# Side-chain changes in an antibody Fv against a DUF493 protein

The surface this binder covers belongs to a DUF493 domain-containing protein from Verrucomicrobiota, and the sequence used may be one domain of it. Part of the surface is a set of strands, where hydrophobic side chains lie among lysines and an arginine. The rest is mainly a helix bearing both positive and negative charges, along with the amino-terminal loop.

Target sequence: MRELNQDELDQLFPAECHFKVICKDREGMEKDLNQSLEDIGLTGIVFQPRGRSAKGTYITFDLSMVVESHERMRAMDEAIRAVEGVRMLL

Starting Fv: VH: EVQLVESGGGLVQPGGSLKLSCAASGFTFSDYPMNWVRQAPGKGLEWVARIDSKSKDYDTYYADSVKDRFTISRDDSKNTAYLQMNNLKTEDTAVYYCARIFYSFDGEDFYWGQGTLVTVSS VL: QTVVTQEPSLTVSPGGTVTLTCGSSTGAVGDDNYANWVQQKPGQAPRGLIGSTTNRFSGTPARFSGSLLGGKAALTLSGVQPEDEAEYYCLLVSVEYYVFGGGTKLTVL

Co-folded model of the target and the binder:
């Protein structure tokens, strides 16, 4: 598959997208994740806790939602990664 | 434009020490984790160590084969990552690459240096 | 400790299609990790091809595609060219550990 230009990327949206957020298991983590999305205009988002790493250091949250554009997807990625304690976003 | 340049390789006797450097340019170094990857002559690639960015508390991770002997570090003010290698063994002989390996949803490129050779021999 | 398994070698004719796989000893690829694909030709430094399991890096030919297949990462080459003869490494990335596979030597005959 060749590299897609911006117009071709935008044609993939709207789309149902699934995210996994692997982060520190700390107080306020889910609240901070929600705040990061509210800061870019997304409200009512539900992060579903799914489990902890073998050592108990990390927790995974699932998020499924319809994303309207590639630009929106990128903004979400950037916002979530900036939250203190986020380690990986899949 | 992204460049990673390794230095500090050379010949060392078993039990000796070396410190490798990786000078980075062309990107905001402090935003990215940095990795060392090695390749022994005629062998495959082996991940050695990672140091996370400041926003990830500079957490460090090591392959079992080097744990407690190698220390990865970074100096963001110099755009440089380091690998301190102590108690070197002949099986540590390899070309050592510095690499920027980073996931983003947009897919960021994987960048490698040209490598620096470390030879551990009597 | 996680072991990443790749086919040691594969052969494909020019213009053919081949799929390389990358499996984890500890679970399905994609659950808490992602795959990168790296190409290396003799005497050269490694070159990244695919990141984040599916994302083609800048400069990677369109004939290379990454996917998940039956709990493994897969690299599919469609319309293989003679210059694709190389060794291909899978790198699995998780929060705590990175692990390379042993590499697949691809021969184009």

All structures and binding effects described here are computed, and none has been measured. Numbering runs sequentially along each chain and follows no antibody scheme. Binder residues carry the label VH or VL, and numbered residues without one belong to the target. Each variant is built on, and compared with, the best design so far, called the template.

## VL D31R

VL Asp31, in CDR-L1, hydrogen-bonds through its backbone to Lys20 on a target strand. With the charge reversed by D31R, the predicted affinity stays where it was.

Arginine makes the same backbone bond, which probably explains why the side chain matters little. The starting design remains the template.

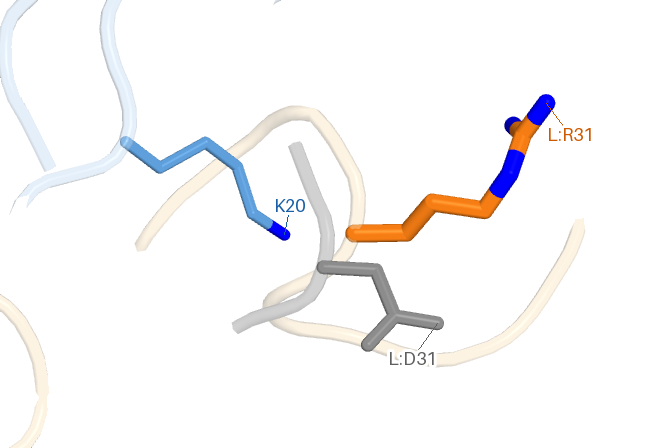
VL D31R beside Lys20, with the old side chain in gray, the new one in orange and target residues in blue. The close-ups each come from a single predicted structure, whose polar contacts are dashed; the text follows the consensus of the predictions, so the two can differ.

## VL V93I

V93I adds one carbon to VL Val93, a CDR-L3 residue that only grazes Met88. The variant is predicted to be indistinguishable from the template.

Isoleucine is just as marginal a neighbor of Met88, so the extra carbon seems to bury little. The change is not kept.

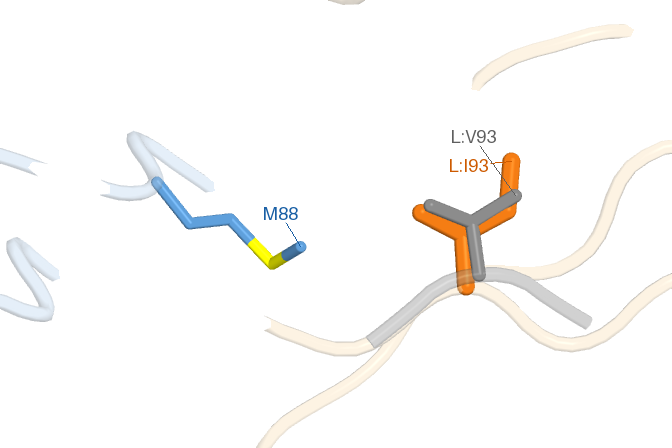
VL V93I beside the target's Met88.

## VL S58N

VL Ser58, in CDR-L2, has no lasting contact with the target. If S58N is introduced, the computed verdict is no real change in binding.

The pose shifts, the asparagine rests against Leu4, and VH Tyr61 gains a hydrogen bond to Arg87. Meanwhile CDR-H3 gives up packing on Arg81 and a backbone bond to Asp77. Gains and losses may cancel, and the template keeps its serine.

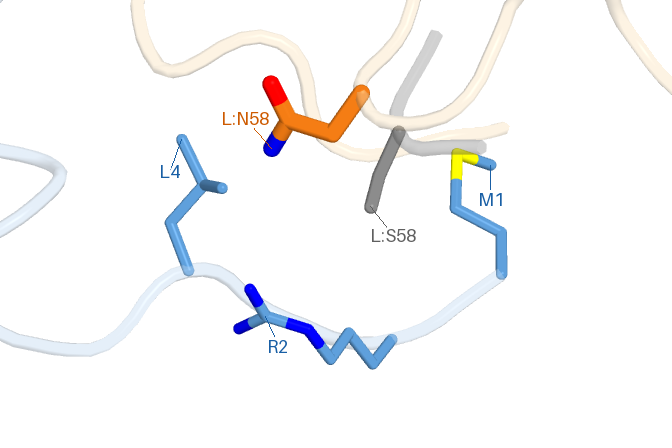
VL S58N near Met1, Arg2 and Leu4, with the old binder laid onto the new pose.

## VH Y103V

VH Tyr103, in CDR-H3, lies against the helix residue Arg81 and makes a backbone hydrogen bond to it. With Y103V, the predicted affinity for the target rises.

The valine has no steady contact of its own, so the local contacts do not explain the gain. Elsewhere, VL Tyr34 trades packing on Met88 for packing on Leu89 and a hydrogen bond to its backbone. Removing the bulky ring may let the Fv settle differently. This variant becomes the template.

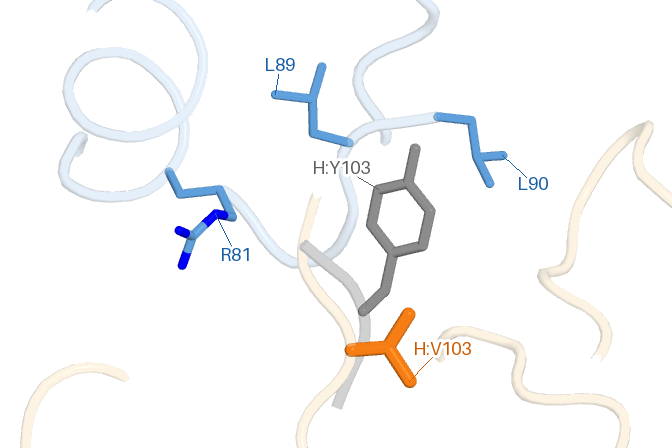
VH Y103V with the target's Arg81, Leu89 and Leu90.

## VH K56W

K56W puts tryptophan in place of VH Lys56 in CDR-H2. In the template, the lysine hydrogen-bonds to the backbones of Arg81 and Val86. It also lies against Arg87, despite their like charges, and bonds to it through its own backbone. The variant is predicted to bind more loosely than the template.

No reliable pose emerges, so there are no new contacts to read. A slender lysine can offer hydrogen bonds to several backbone carbonyls, which a rigid indole probably cannot reproduce. The lysine stays.

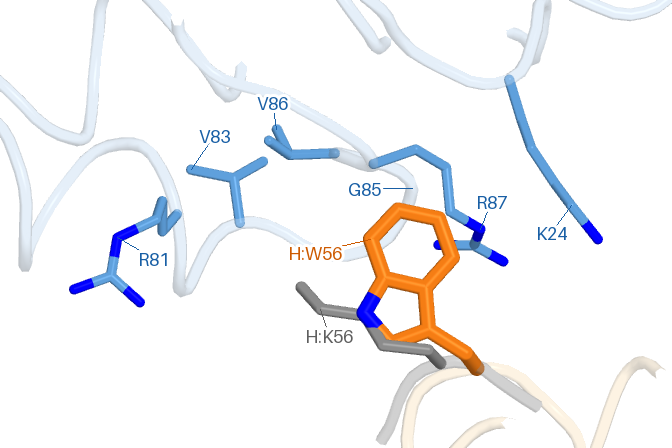
VH K56W laid onto the template's pose, near Lys24, Arg81, Val86 and Arg87.

## VH F110D

VH Phe110, in CDR-H3, makes no consistent contact with the target. If F110D exchanges its ring for a small acid, the computed verdict is an improvement.

The aspartate also stays off the target, but packing appears between VH Ser104 and Arg81, VH Asp106 and Arg74, and VL Tyr34 and Met88, while VL Ala62 leaves Arg2. The effect looks indirect, perhaps through the shape of the loop or the added negative charge facing a basic site. The change joins VH Y103V in the template.

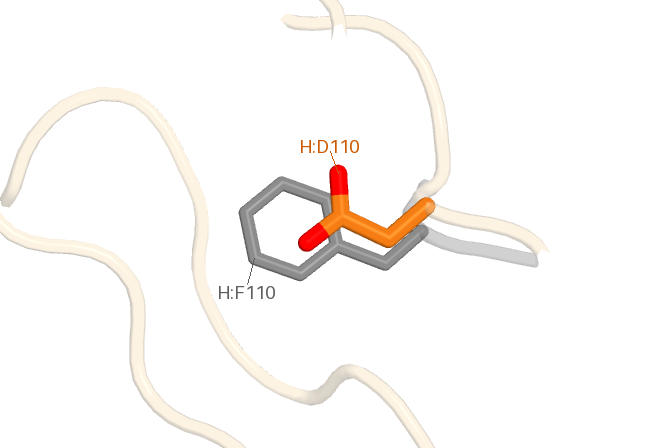
VH F110D, with no target residue close enough to be drawn.

## VH D106S

VH Asp106, in CDR-H3, lies against Arg74 on the helix and forms a salt bridge with it. With D106S, the predicted affinity falls.

Serine still touches Arg74 but cannot pair with its charge. The pose shifts: VH Phe105 reaches Phe19, Leu89 and Leu90, while VH Asp59 loses its salt bridge to Lys24 and VH Ser104 leaves Arg81. Serine apparently offers too little to make up for these losses, and the change is dropped.

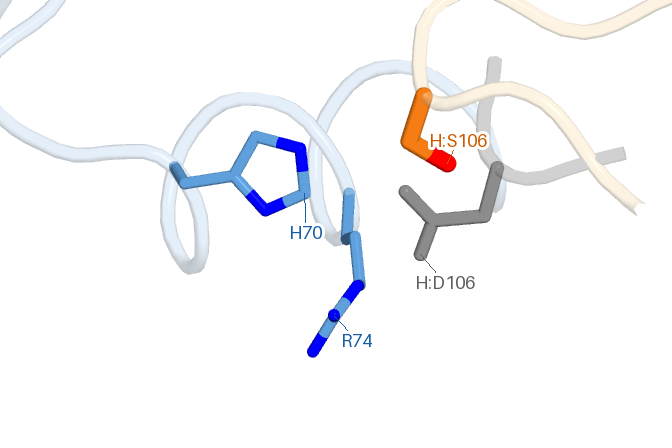
VH D106S beside the target's His70 and Arg74.

## VH D59R

D59R reverses the charge of VH Asp59, a CDR-H2 residue that forms salt bridges with Lys24 and Arg87. The prediction flags this variant as far looser than the template.

It cannot be placed on the target with confidence. The likely cause is the loss of an acid between basic side chains, to which arginine may add repulsion. The template is unchanged.

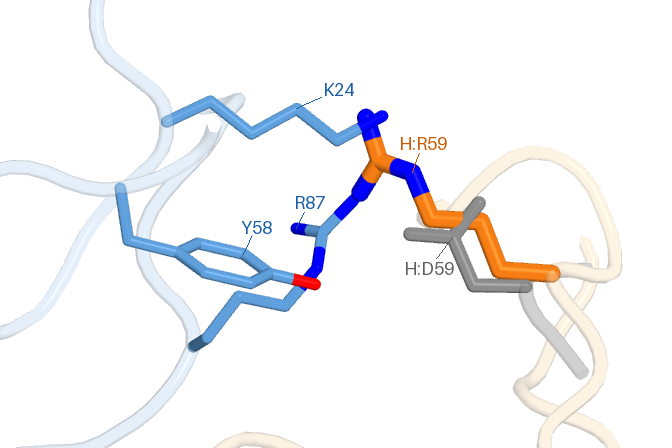
VH D59R laid onto the template's pose, with Lys24, Tyr58 and Arg87.

## VH F105Y

VH Phe105, in CDR-H3, sits on the helix against His70, Met73 and Asp77, with a backbone hydrogen bond to Asp77. If F105Y adds a hydroxyl to the ring, binding is expected to improve.

Tyrosine keeps all these contacts, hydrogen-bonds to His70 and also packs against Arg74. The gain plausibly comes from reaching a polar partner without giving up the aromatic fit. The change is carried into the template.

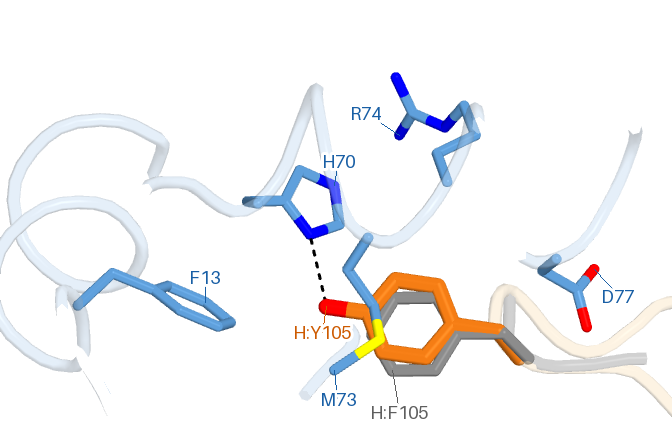
VH F105Y among Phe13, His70, Met73, Arg74 and Asp77.

## VL Y34A

VL Tyr34, in CDR-L1, covers Met88, Leu89 and Leu90 on the target's last strand and hydrogen-bonds to the backbone of Leu89. With Y34A, the predicted affinity falls sharply.

Alanine only brushes Leu90, and the salt bridge from VH Asp59 to Lys24 also disappears. A methyl group can neither cover this hydrophobic stretch nor bond to its backbone, which probably accounts for the large loss. The tyrosine is retained.

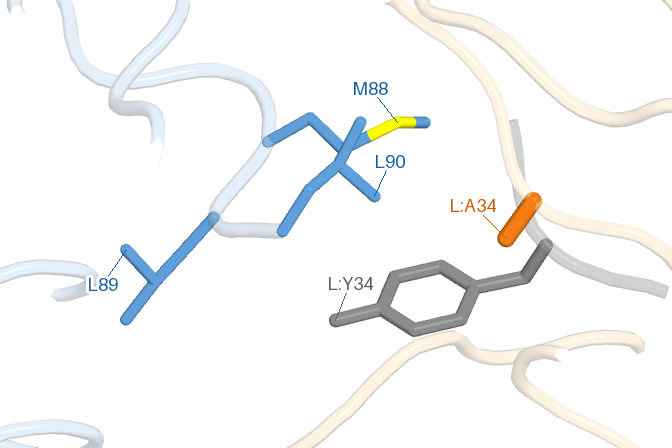
VL Y34A beside Met88, Leu89 and Leu90.

## VL V95M

V95M lengthens VL Val95, a CDR-L3 residue nestled among Ile22, Tyr58, Arg87 and Met88. The variant is modelled as looser than the template.

Methionine touches the same residues, but VL Glu96 comes off Tyr58 and VH Asp59 loses its bridge to Lys24. The site seems to suit a compact side chain, with a longer one disturbing nearby contacts. Valine stays.

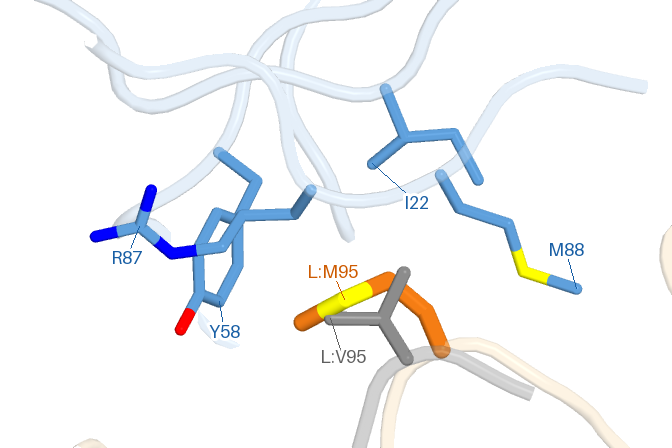
VL V95M among Ile22, Tyr58, Arg87 and Met88.

## VH D106V

VH Asp106 still packs against Arg74 and pairs with its charge. If D106V is introduced, the computed verdict is about the same binding.

Valine packs against Met73 and Arg74 and makes a backbone hydrogen bond to Asp77, to which VH Ser104 now bonds as well. VH Tyr105 leaves His70 for Phe19 and Leu89, and VH Tyr61 loses its bond to Tyr58. The salt bridge thus appears replaceable when other contacts compensate, as they seem to with valine but not with serine. The template keeps aspartate.

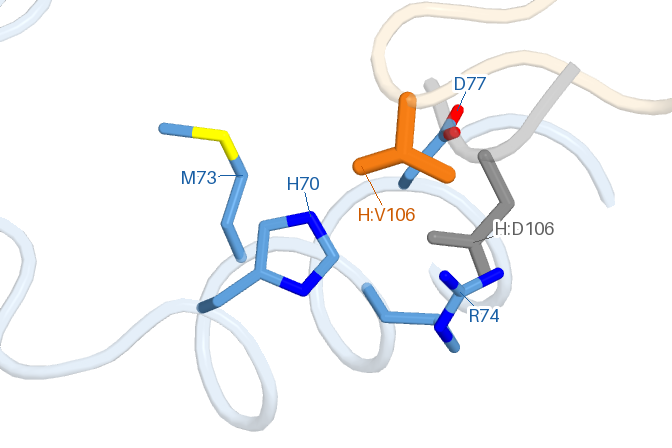
VH D106V with His70, Met73, Arg74 and Asp77.

## VL D32L

VL Asp32, in CDR-L1, forms a salt bridge with Lys20 in the template. With D32L, the predicted affinity drops steeply.

Leucine makes only glancing contact with Lys20, Ile22, Met88 and Leu90. It apparently gives up the charge pair without packing well enough to profit from the hydrophobic residues nearby. The change is not kept.

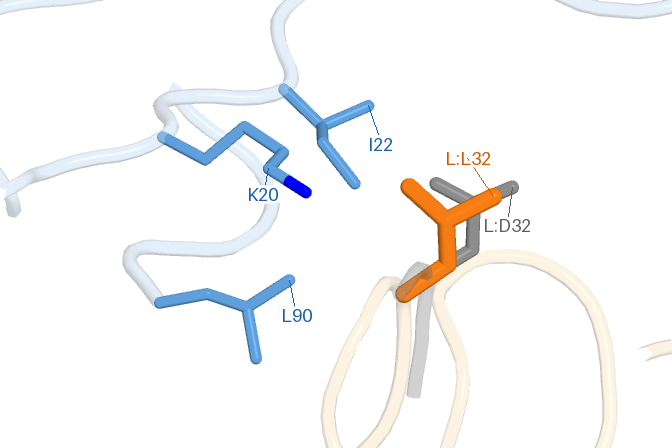
VL D32L near Lys20, Ile22 and Leu90.

## VH D59T

D59T puts a small, neutral, polar residue in place of VH Asp59, the partner of Lys24 and Arg87. This variant is predicted to be much looser than the template.

As with arginine, no trustworthy pose is found. Threonine brings neither positive charge nor much bulk, so the two variants together point to the missing carboxylate as the main cause. Aspartate stays.

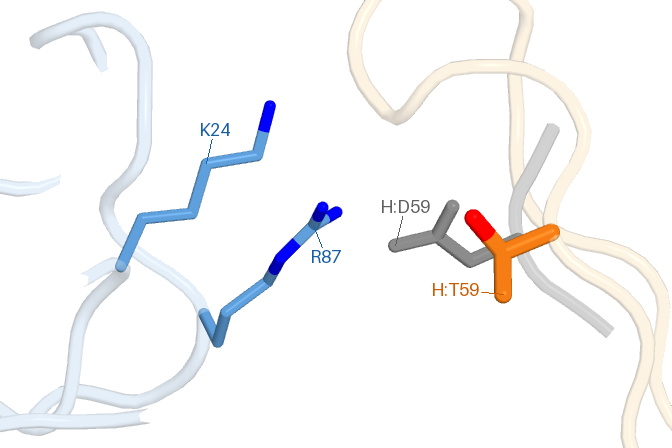
VH D59T laid onto the template's pose, with Lys24 and Arg87.

## VL S94V

VL Ser94, in CDR-L3, has only slight contact with Met88. If S94V is introduced, binding is expected to be impaired.

Valine touches Met88 just as lightly, so the contacts do not explain the result. The loop itself may prefer a small polar residue here. The change is set aside.

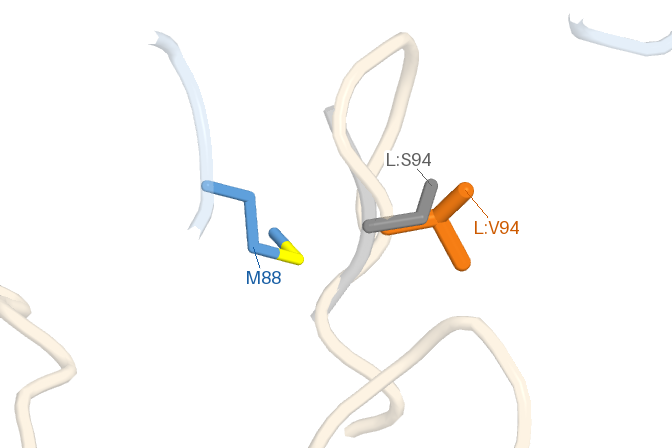
VL S94V beside the target's Met88.

## The design with VH Y103V/F105Y/F110D

The best design overall carries VH Y103V/F105Y/F110D and an unchanged VL. It is predicted to bind far better than the starting Fv, and its interface is modelled with moderate confidence.

Final Fv: VH: EVQLVESGGGLVQPGGSLKLSCAASGFTFSDYPMNWVRQAPGKGLEWVARIDSKSKDYDTYYADSVKDRFTISRDDSKNTAYLQMNNLKTEDTAVYYCARIFVSYDGEDDYWGQGTLVTVSS VL: QTVVTQEPSLTVSPGGTVTLTCGSSTGAVGDDNYANWVQQKPGQAPRGLIGSTTNRFSGTPARFSGSLLGGKAALTLSGVQPEDEAEYYCLLVSVEYYVFGGGTKLTVL

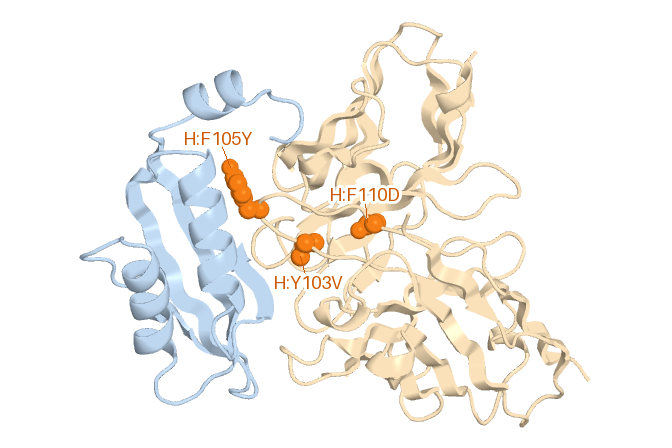
The whole final complex, with the target in pale blue, the binder in pale orange and the side chains of VH Y103V/F105Y/F110D as orange spheres.

## What this target wants from a binder

On the strands, the predictions favor acids facing the basic residues: VH Asp59 for Lys24 and Arg87, and VL Asp32 for Lys20. They also favor VL Tyr34 across Met88 to Leu90, a compact VL Val95 against Ile22 and Tyr58, and a slender VH Lys56 donating hydrogen bonds to the target backbone.

On the helix, they favor tyrosine at VH 105, which combines ring packing with a bond to His70. VH 106 can either pair with Arg74 as aspartate or pack as valine, whereas serine does less well. At VH 103 and 110, valine and aspartate are preferred to the original aromatics, apparently for indirect reasons.

The changes tried at VL 31, 58 and 93 make little predicted difference. The predictions argue most strongly against removing either strand-facing acid or cutting back VL Tyr34, and they also disfavor the larger side chains tried at VH 56, VL 94 and VL 95.